# A minibinder on an Acidianus oxidoreductase

The starting design was a 63-residue minibinder that laid a helix and a pair of strands against an NAD(P)/FAD-dependent oxidoreductase from Acidianus. All structures and binding outcomes described here were computed, not measured.

Target sequence: MNIILGGGISGLLLASLNKEESLILELQHEVGGLFATEEISGTNISIIPPIVSNPNFMEGLKYHEYNPRIISEKSKYLEDKICKECETFPLWLDFTGKKFWIDNFSEIISNLSKGVKIINEYPIIIKDKKIITNKGRSVIFDKIYNTISRKELFKLVGYSDPNLKSVSAFITILITKGEKEWDVYINGDTGIVFSHIIRKNIESDIFVNYIYSFFTSRLPDIKKVFSDLKRTHIFSRDEILAYRSHVIKDAILYGTPSIELDFIKNCGRLGLWKNISLEEAVDLVRKC

Starting binder: FELFRDLTDEEFDALLDAYQEALRAFYDFLEEEGFPFSSFRVTVEVVRDGDEWTLYIYAYAYY

Structure prediction before any mutation:
């Protein structure tokens, strides 16, 4: 039995390659990870912008061109604002060149899940070729395939790798009414908590806005996000219809792993600890 | 989508205070307990009942 940790795109793809021999452990009852959707006031909204540079990395993807009108302020400070020590700027924050908005990730996730064995349990003990889950289940494994945070998994089994470094993202999702003259707003000013706002029309004159505030240790203050939106004249209070937020831990990865464990095969972005695009992560998962 | 437009500035500010407290509390809990998560969400649901509204805050952690 191959145990797969995580029910995101990487975990689902791994399991789909060998459905009979694979079992996914997923923390939540829903699957899809960062590409899941959330219902906000009756509308299904992706919890991150599903933007890619190459839309042909998986079969059955439906997409359209995303050609954003971009406004940038103090952009020369942007990279240091987000990550001083990163060797490369993350490609999913670079809106130059051709981009595509994926329209059907929920359908892809559903299709990848078909016939895949998934349990809504997480490991609390990994010892002697066994996983003990939070519900007391004992699962005997031949190999563990890891698609979750390598840092968090290794801590569970008693290792702390000092070379695993990252920047986290605090994302505020606003549903707003009204057109703007821009689709992506970028601000490199360190006095402004957010760096990126990514907009998309969802229906009529209703828009989803993904507001990114990056951090390393201290969770950003949502009141500061709204205060800074006011100071930059991005939205008036009357335009705001709904909001949600979430945190992506380890959104930008850097550093090189220094600890390996023979019984764990690390896969995908978080498993390998590589600052790579979704397209690249999918390709690497197929070779895992 | 119209419920948040109808909030007074005071109600909106109180909502943000509650949301920030929930976000911080859940983040601190996950970090202190060492749960192996890659992301978490805090979802706010506003339910109107006549002349009153109730705020529900839900928090979810993901691998």
């Amino acid at each position: 039995m191959n145990i797969i940790l995580g029910g995101g795109i990487s975990g689902l793809l791994l399991a789909s390659l060998n459905k009979e021999e694979s079992l996914i452990l997923e923390l939540q009852h829903e699957v899809g990870g960062l590409f899941a959707t959330e219902e906000i006031s009756g509308t299904n909204i992706s919890i991150i912008p599903p933007i890619v540079s190459n839309p042909n990395f998986m079969e059955g993807l439906k997409y359209h061109e995303y050609n954003p009108r971009i406004i940038s302020e103090k952009s020369k400070y942007l990279e240091d604002k987000i990550c001083k020590e990163c060797e490369t700027f993350p490609l999913w924050l670079d809106f130059t060149g051709k981009k595509f908005w994926i329209d059907n990730f929920s359908e892809i996730i559903s299709n990848l899940s078909k016939g895949v064995k998934i349990i809504n349990e997480y490991p609390i003990i990994i010892k002697d070729k066994k996983i003990i889950t939070n519900k007391g289940r004992s699962v005997i494994f031949d190999k563990i395939y890891n698609t979750i945070s390598r840092k968090e998994l290794f801590k569970l089994v008693g290792y702390s790798d000092p070379n695993l470094k990252s920047v986290s993202a605090f994302i505020t999702i606003l549903i707003t009414k009204g057109e703007k003259e821009w689709d992506v707003y970028i601000n490199g000013d360190t006095g402004i908590v957010f760096s990126h706002i990514i907009r998309k029309n969802i229906e009529s004159d209703i828009f989803v806005n993904y507001i990114y505030s990056f951090f390393t240790s201290r969770l950003p203050d949502i009141k500061k996000v709204f205060s800074d939106l006011k100071r930059t004249h991005i939205f008036s209070r009357d335009e705001i219809l709904a909001y949600r937020s979430h945190v992506i831990k380890d959104a930008i990865l850097y550093g090189t792993p220094s600890i390996e464990l023979d019984f764990i095969k690390n896969c995908g972005r978080l498993g390998l600890w590589k600052n790579i695009s979704l397209e690249e992560a999918v390709d690497l998962v197929r070779k895992c | 989508f119209e419920l948040f437009r109808d909030l007074t500035d005071e109600e909106f500010d109180a909502l943000l205070d509650a949301y920030q407290e929930a976000l911080r509390a859940f983040y601190d809990f996950l970090e202190e307990e060492g749960f192996p998560f890659s992301s978490f969400r805090v979802t706010v649901e506003v339910v109107r009942d006549g002349d009153e509204w109730t705020l529900y805050i839900y928090a979810y952690a993901y691998y």

The binder's helix ran past the target's Arg237, Phe226, Lys223 and Phe170. Its first strand paired, backbone to backbone, with the target segment from Ser245 to Lys249. Its N-terminal loop lay over target Leu241 and Tyr243, and its C-terminus lodged among target Leu25, Leu27, Tyr122 and Ile148.

## The loops and the start of the helix

The first variant put isoleucine in place of Phe35, a binder loop residue resting against target Tyr122. The prediction was a likely better binder than the starting design. Ile35 kept the Tyr122 contact, and the backbone of binder Tyr63 gained a hydrogen bond to target Glu26. A smaller hydrophobic group may have let the nearby C-terminus settle. The substitution was kept.

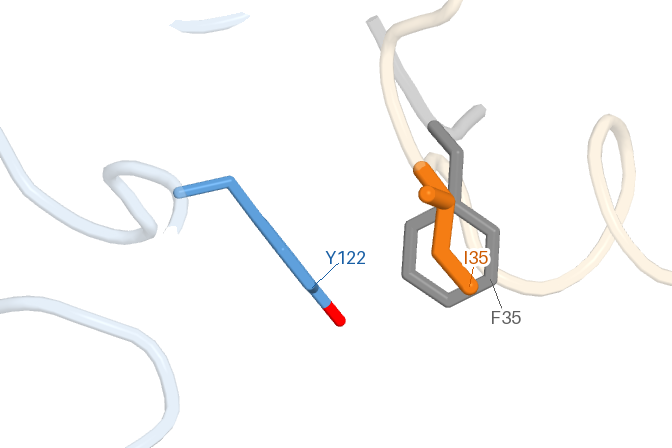
Isoleucine (orange) in place of binder Phe35 (gray), with target Tyr122 (blue). In every panel, a dashed line is a polar contact in that particular model; some don't hold up in repeat predictions, and the text doesn't count them.

Lysine in place of Arg5 came together with serine in place of Asp13. The arginine had touched target Leu241, and the aspartate had formed a salt bridge with target Lys223. According to the prediction, the pair held the target about as well as the best design so far. Lys5 found no lasting partner, while Ser13 hydrogen-bonded to Lys223, perhaps compensating for the lost bridge. Neither was retained.

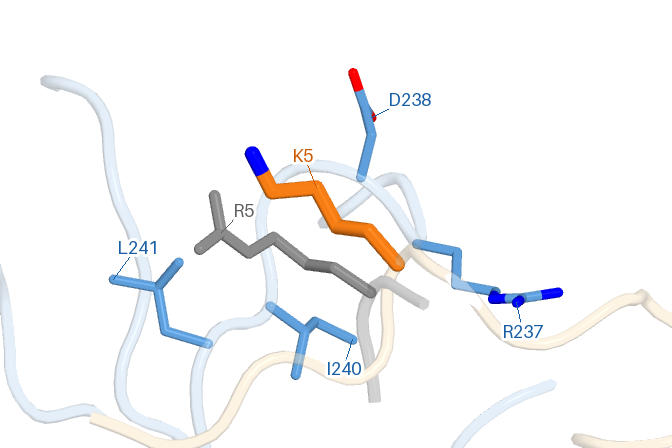
Lysine in place of Arg5, with target Arg237, Asp238, Ile240 and Leu241.

Arginine was tried in place of Phe12, whose ring lay against target Phe226 and Arg237. Predicted affinity was essentially unaltered, and phenylalanine stayed. Arg12 touched only Arg237, but binder Phe4 now reached Phe226, which may have offset the loss.

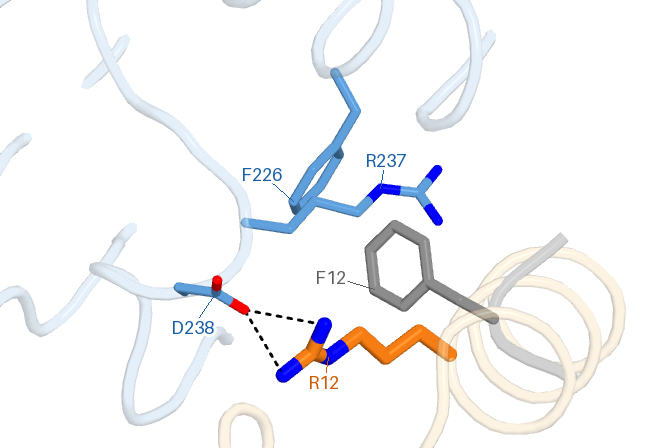
Arginine in place of Phe12, with target Phe226, Arg237 and Asp238.

## The paired strand and the N-terminal loop

Alanine was put in place of Val42, whose backbone paired with that of target Ser245. The modelled variant was likely a better binder than the best design so far, and was carried forward. The pairing survived, while binder Arg41 gained a hydrogen bond to the backbone of target Gly33 and binder Thr43 lost one to target Glu38. Valine usually suits strands better than alanine, so relief of crowding is a possible reason, though the contacts did not establish it.

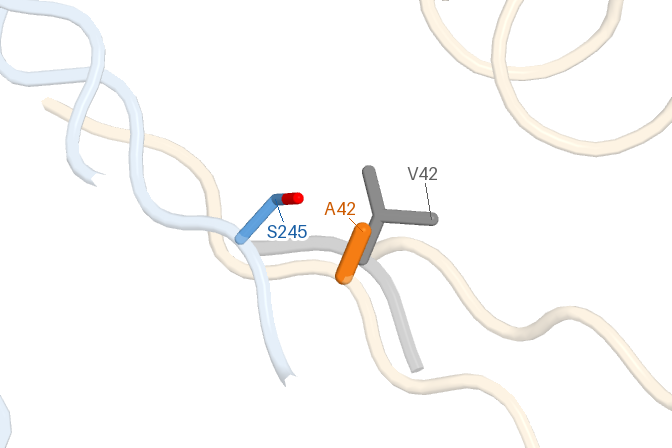
Alanine in place of Val42, with target Ser245.

The next variant had methionine in place of Phe4, which leaned on target Ala242 and Tyr243. By prediction, its hold on the target was no better or worse. Met4 met target Leu241 and Tyr243, and its backbone hydrogen-bonded to target Arg237. One hydrophobic side chain apparently served as well as the other, and Phe4 remained.

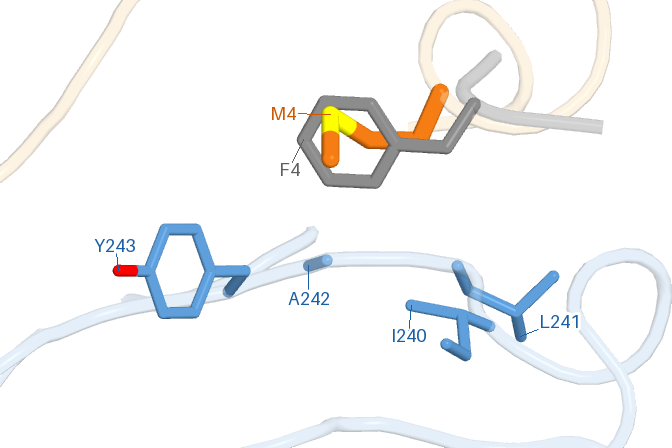
Methionine in place of Phe4, with target Ile240, Leu241, Ala242 and Tyr243.

## The helix face and the adjoining strand

Glycine went in place of Asp17, a helix residue salt-bridged to target Lys223. The change left computed affinity about where it was and was not adopted. Gly17 only grazed the lysine, while binder Gln20 and Thr43 gained hydrogen bonds to the target. The bridge may have been dispensable because binder Asp13 also paired with Lys223.

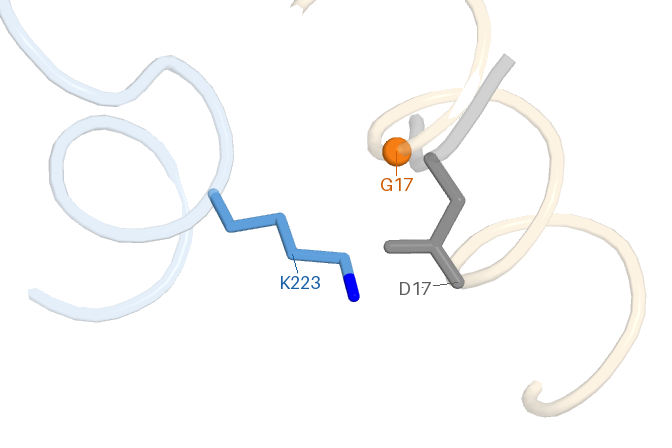
Glycine in place of Asp17, with target Lys223.

Proline was tried in place of Leu23, which reached from the helix to target Phe170. The prediction was a likely poorer binder than the best design so far, so leucine stayed. Pro23 made no consistent contact, and binder Tyr19 lost its hold on target Ser245. Proline lacks the backbone amide hydrogen that a helix uses, so it probably distorted the helix as well as removing a hydrophobic contact.

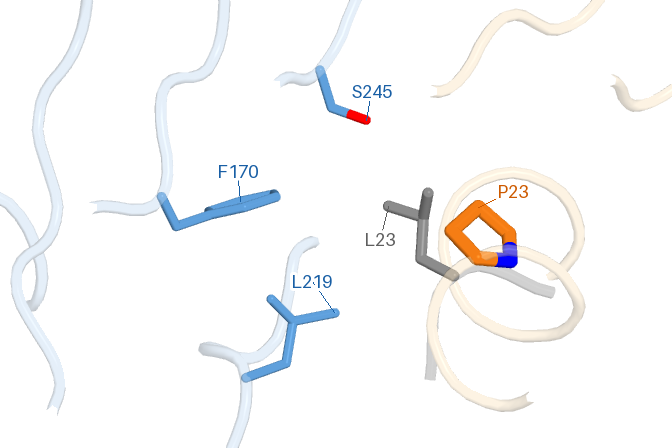
Proline in place of Leu23, with target Phe170, Leu219 and Ser245.

Tyrosine in place of Phe12 added a hydroxyl to the ring touching target Phe226 and Arg237. According to the prediction, the binder held its target about equally well. Like arginine before it, Tyr12 kept only the Arg237 contact, suggesting that this position did not need to reach Phe226. The variant was set aside.

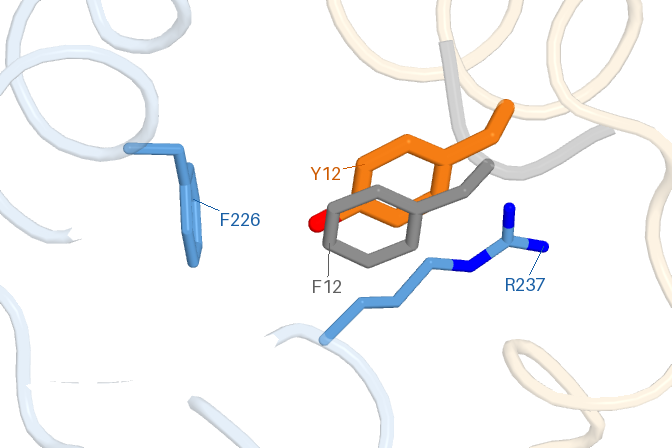
Tyrosine in place of Phe12, with target Phe226 and Arg237.

Asparagine was put in place of Phe40, a strand residue that lay against target Val247 and paired with its backbone. The substitution decreased predicted affinity and was dropped. Asn40 preserved both kinds of contact, although binder Arg41 lost its hydrogen bond to target Gly33. A small polar amide probably covered the hydrophobic valine less well than a phenyl ring, and asparagine is also less inclined to form strands.

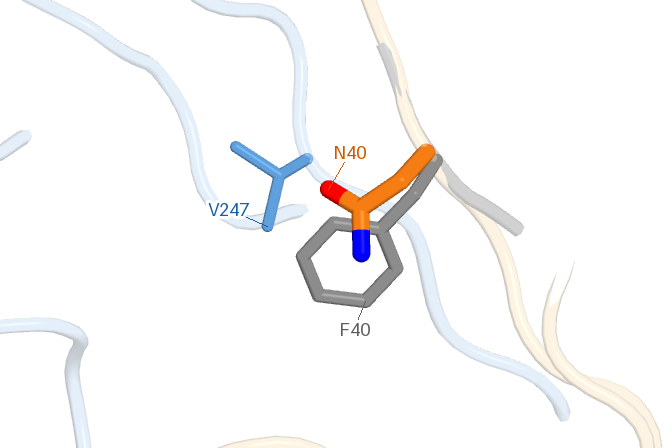
Asparagine in place of Phe40, with target Val247.

Another variant carried phenylalanine in place of Asp17, the charged partner of target Lys223. It was predicted to be on par with the best design so far. Phe17 had no stable contact with the target, so, as with glycine, the salt bridge appeared to contribute little. Aspartate was left in place.

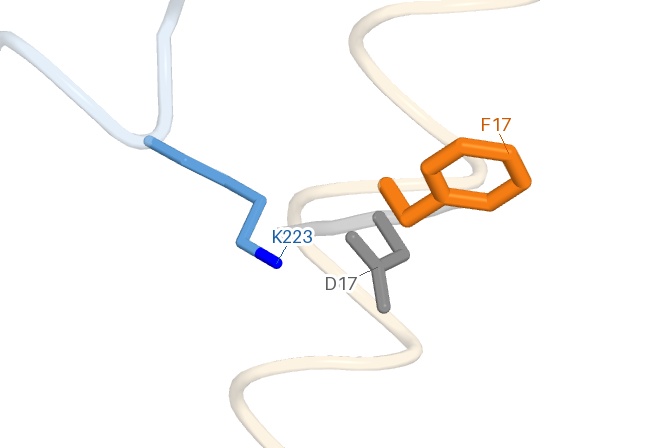
Phenylalanine in place of Asp17, with target Lys223.

## The chain ends and the strand's side chains

Proline in place of Leu3 was combined with leucine in place of Tyr63. Leu3 had only brushed target Leu241, whereas Tyr63 touched target Gly6, Leu25, Glu26, Leu27, Tyr122, Pro123 and Ile148. Together, the substitutions were predicted to make the binder better at holding the target, and both were kept.

Pro3 had no steady partner. Leu63 gave up Gly6 and Pro123 but kept the rest, including the backbone hydrogen bond to Glu26. Binder Gln20 also gained a hydrogen bond to the backbone of target Pro220. Leucine may have fitted the largely hydrophobic pocket more comfortably, but neither substitution was made alone.

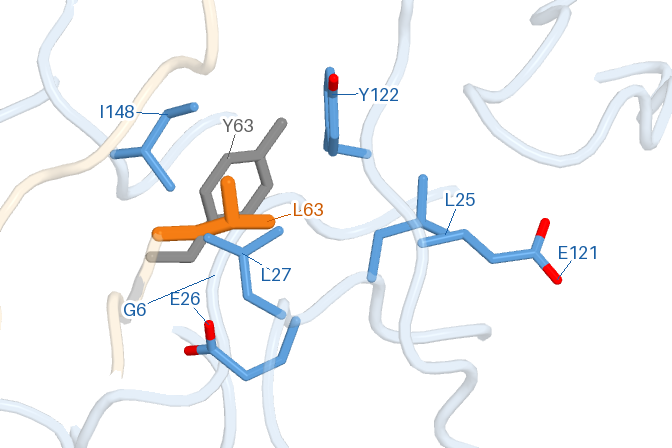
Leucine in place of Tyr63, with target residues including Leu25, Glu26, Leu27, Tyr122 and Ile148.

Alanine in place of Ser39 accompanied phenylalanine in place of Arg41. The serine had only skimmed the target, while the arginine formed a salt bridge with target Glu38 and lay along target Ile47 and His246. The double change lowered predicted affinity and was discarded. Ala39 remained marginal, and Phe41 touched Glu38 and His246. Facing a carboxylate with a nonpolar ring instead of a positive charge was a plausible cause, although the alanine may have contributed.

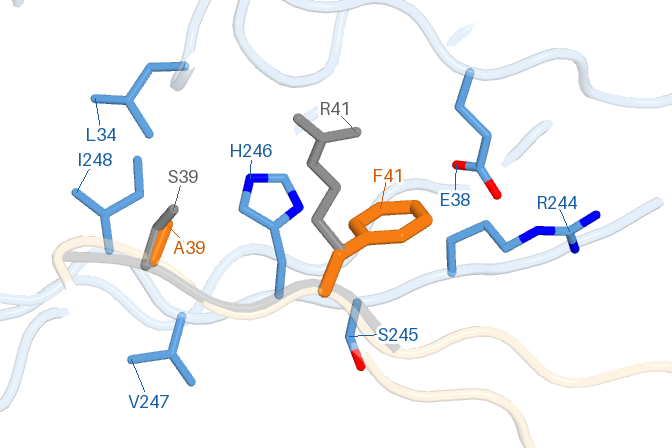
Alanine and phenylalanine in place of Ser39 and Arg41, with target residues including Leu34, Glu38 and His246.

Methionine went in place of Pro3, which had no regular contact with the target. The modelled binder was likely on par with the best design so far, and proline stayed. Met3 found no partner either. Proline was therefore probably not special here, which pointed to Leu63 for the earlier gain without proving it.

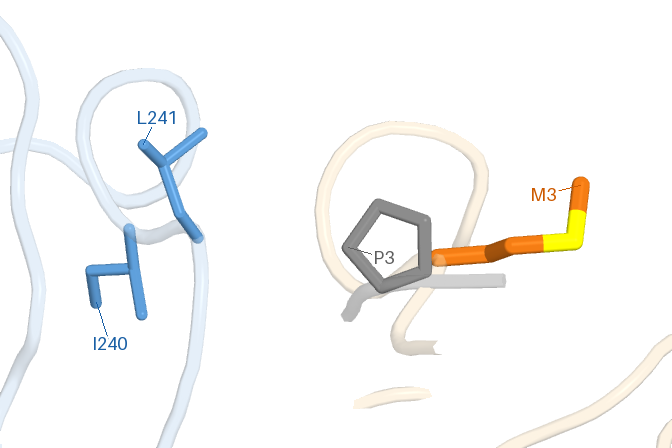
Methionine in place of Pro3, with target Ile240 and Leu241.

Methionine was tried again in place of Phe4, whose ring now rested only on target Tyr243. The predicted hold on the target was neither better nor worse, and the substitution was not kept. Met4 merely brushed target Arg237, suggesting that this part of the loop contributed little.

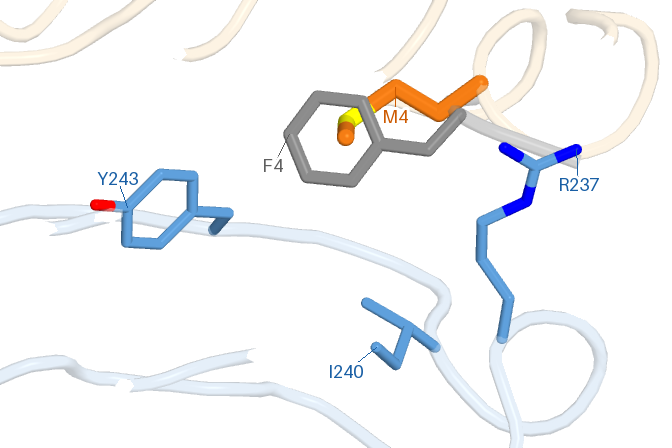
Methionine in place of Phe4, with target Arg237, Ile240 and Tyr243.

## The interface as a whole

The best design overall carried Pro3, Ile35, Ala42 and Leu63. It was predicted to bind far better than the starting design, with a confidently modelled interface.

Final binder: FEPFRDLTDEEFDALLDAYQEALRAFYDFLEEEGIPFSSFRATVEVVRDGDEWTLYIYAYAYL

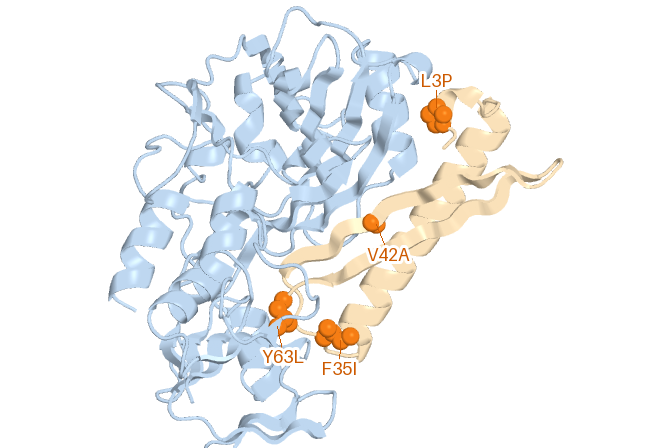
The final complex, with the target pale blue, the binder pale orange and the substituted side chains as orange spheres.

The predictions favor a binder strand paired with target Ser245, Val247 and Lys249. On it they favor a large hydrophobic residue at position 40, alanine over valine at 42, and probably arginine at 41 facing target Glu38. They also favor an unbroken helix presenting Leu23 to target Phe170, and aliphatic side chains near target Tyr122: isoleucine at 35 and, less certainly, leucine at 63. Binder positions 3, 4, 5, 12, 13 and 17 tolerated the substitutions tried. The changes to avoid are proline at 23, a small polar residue at 40 and, probably, loss of the positive charge at 41.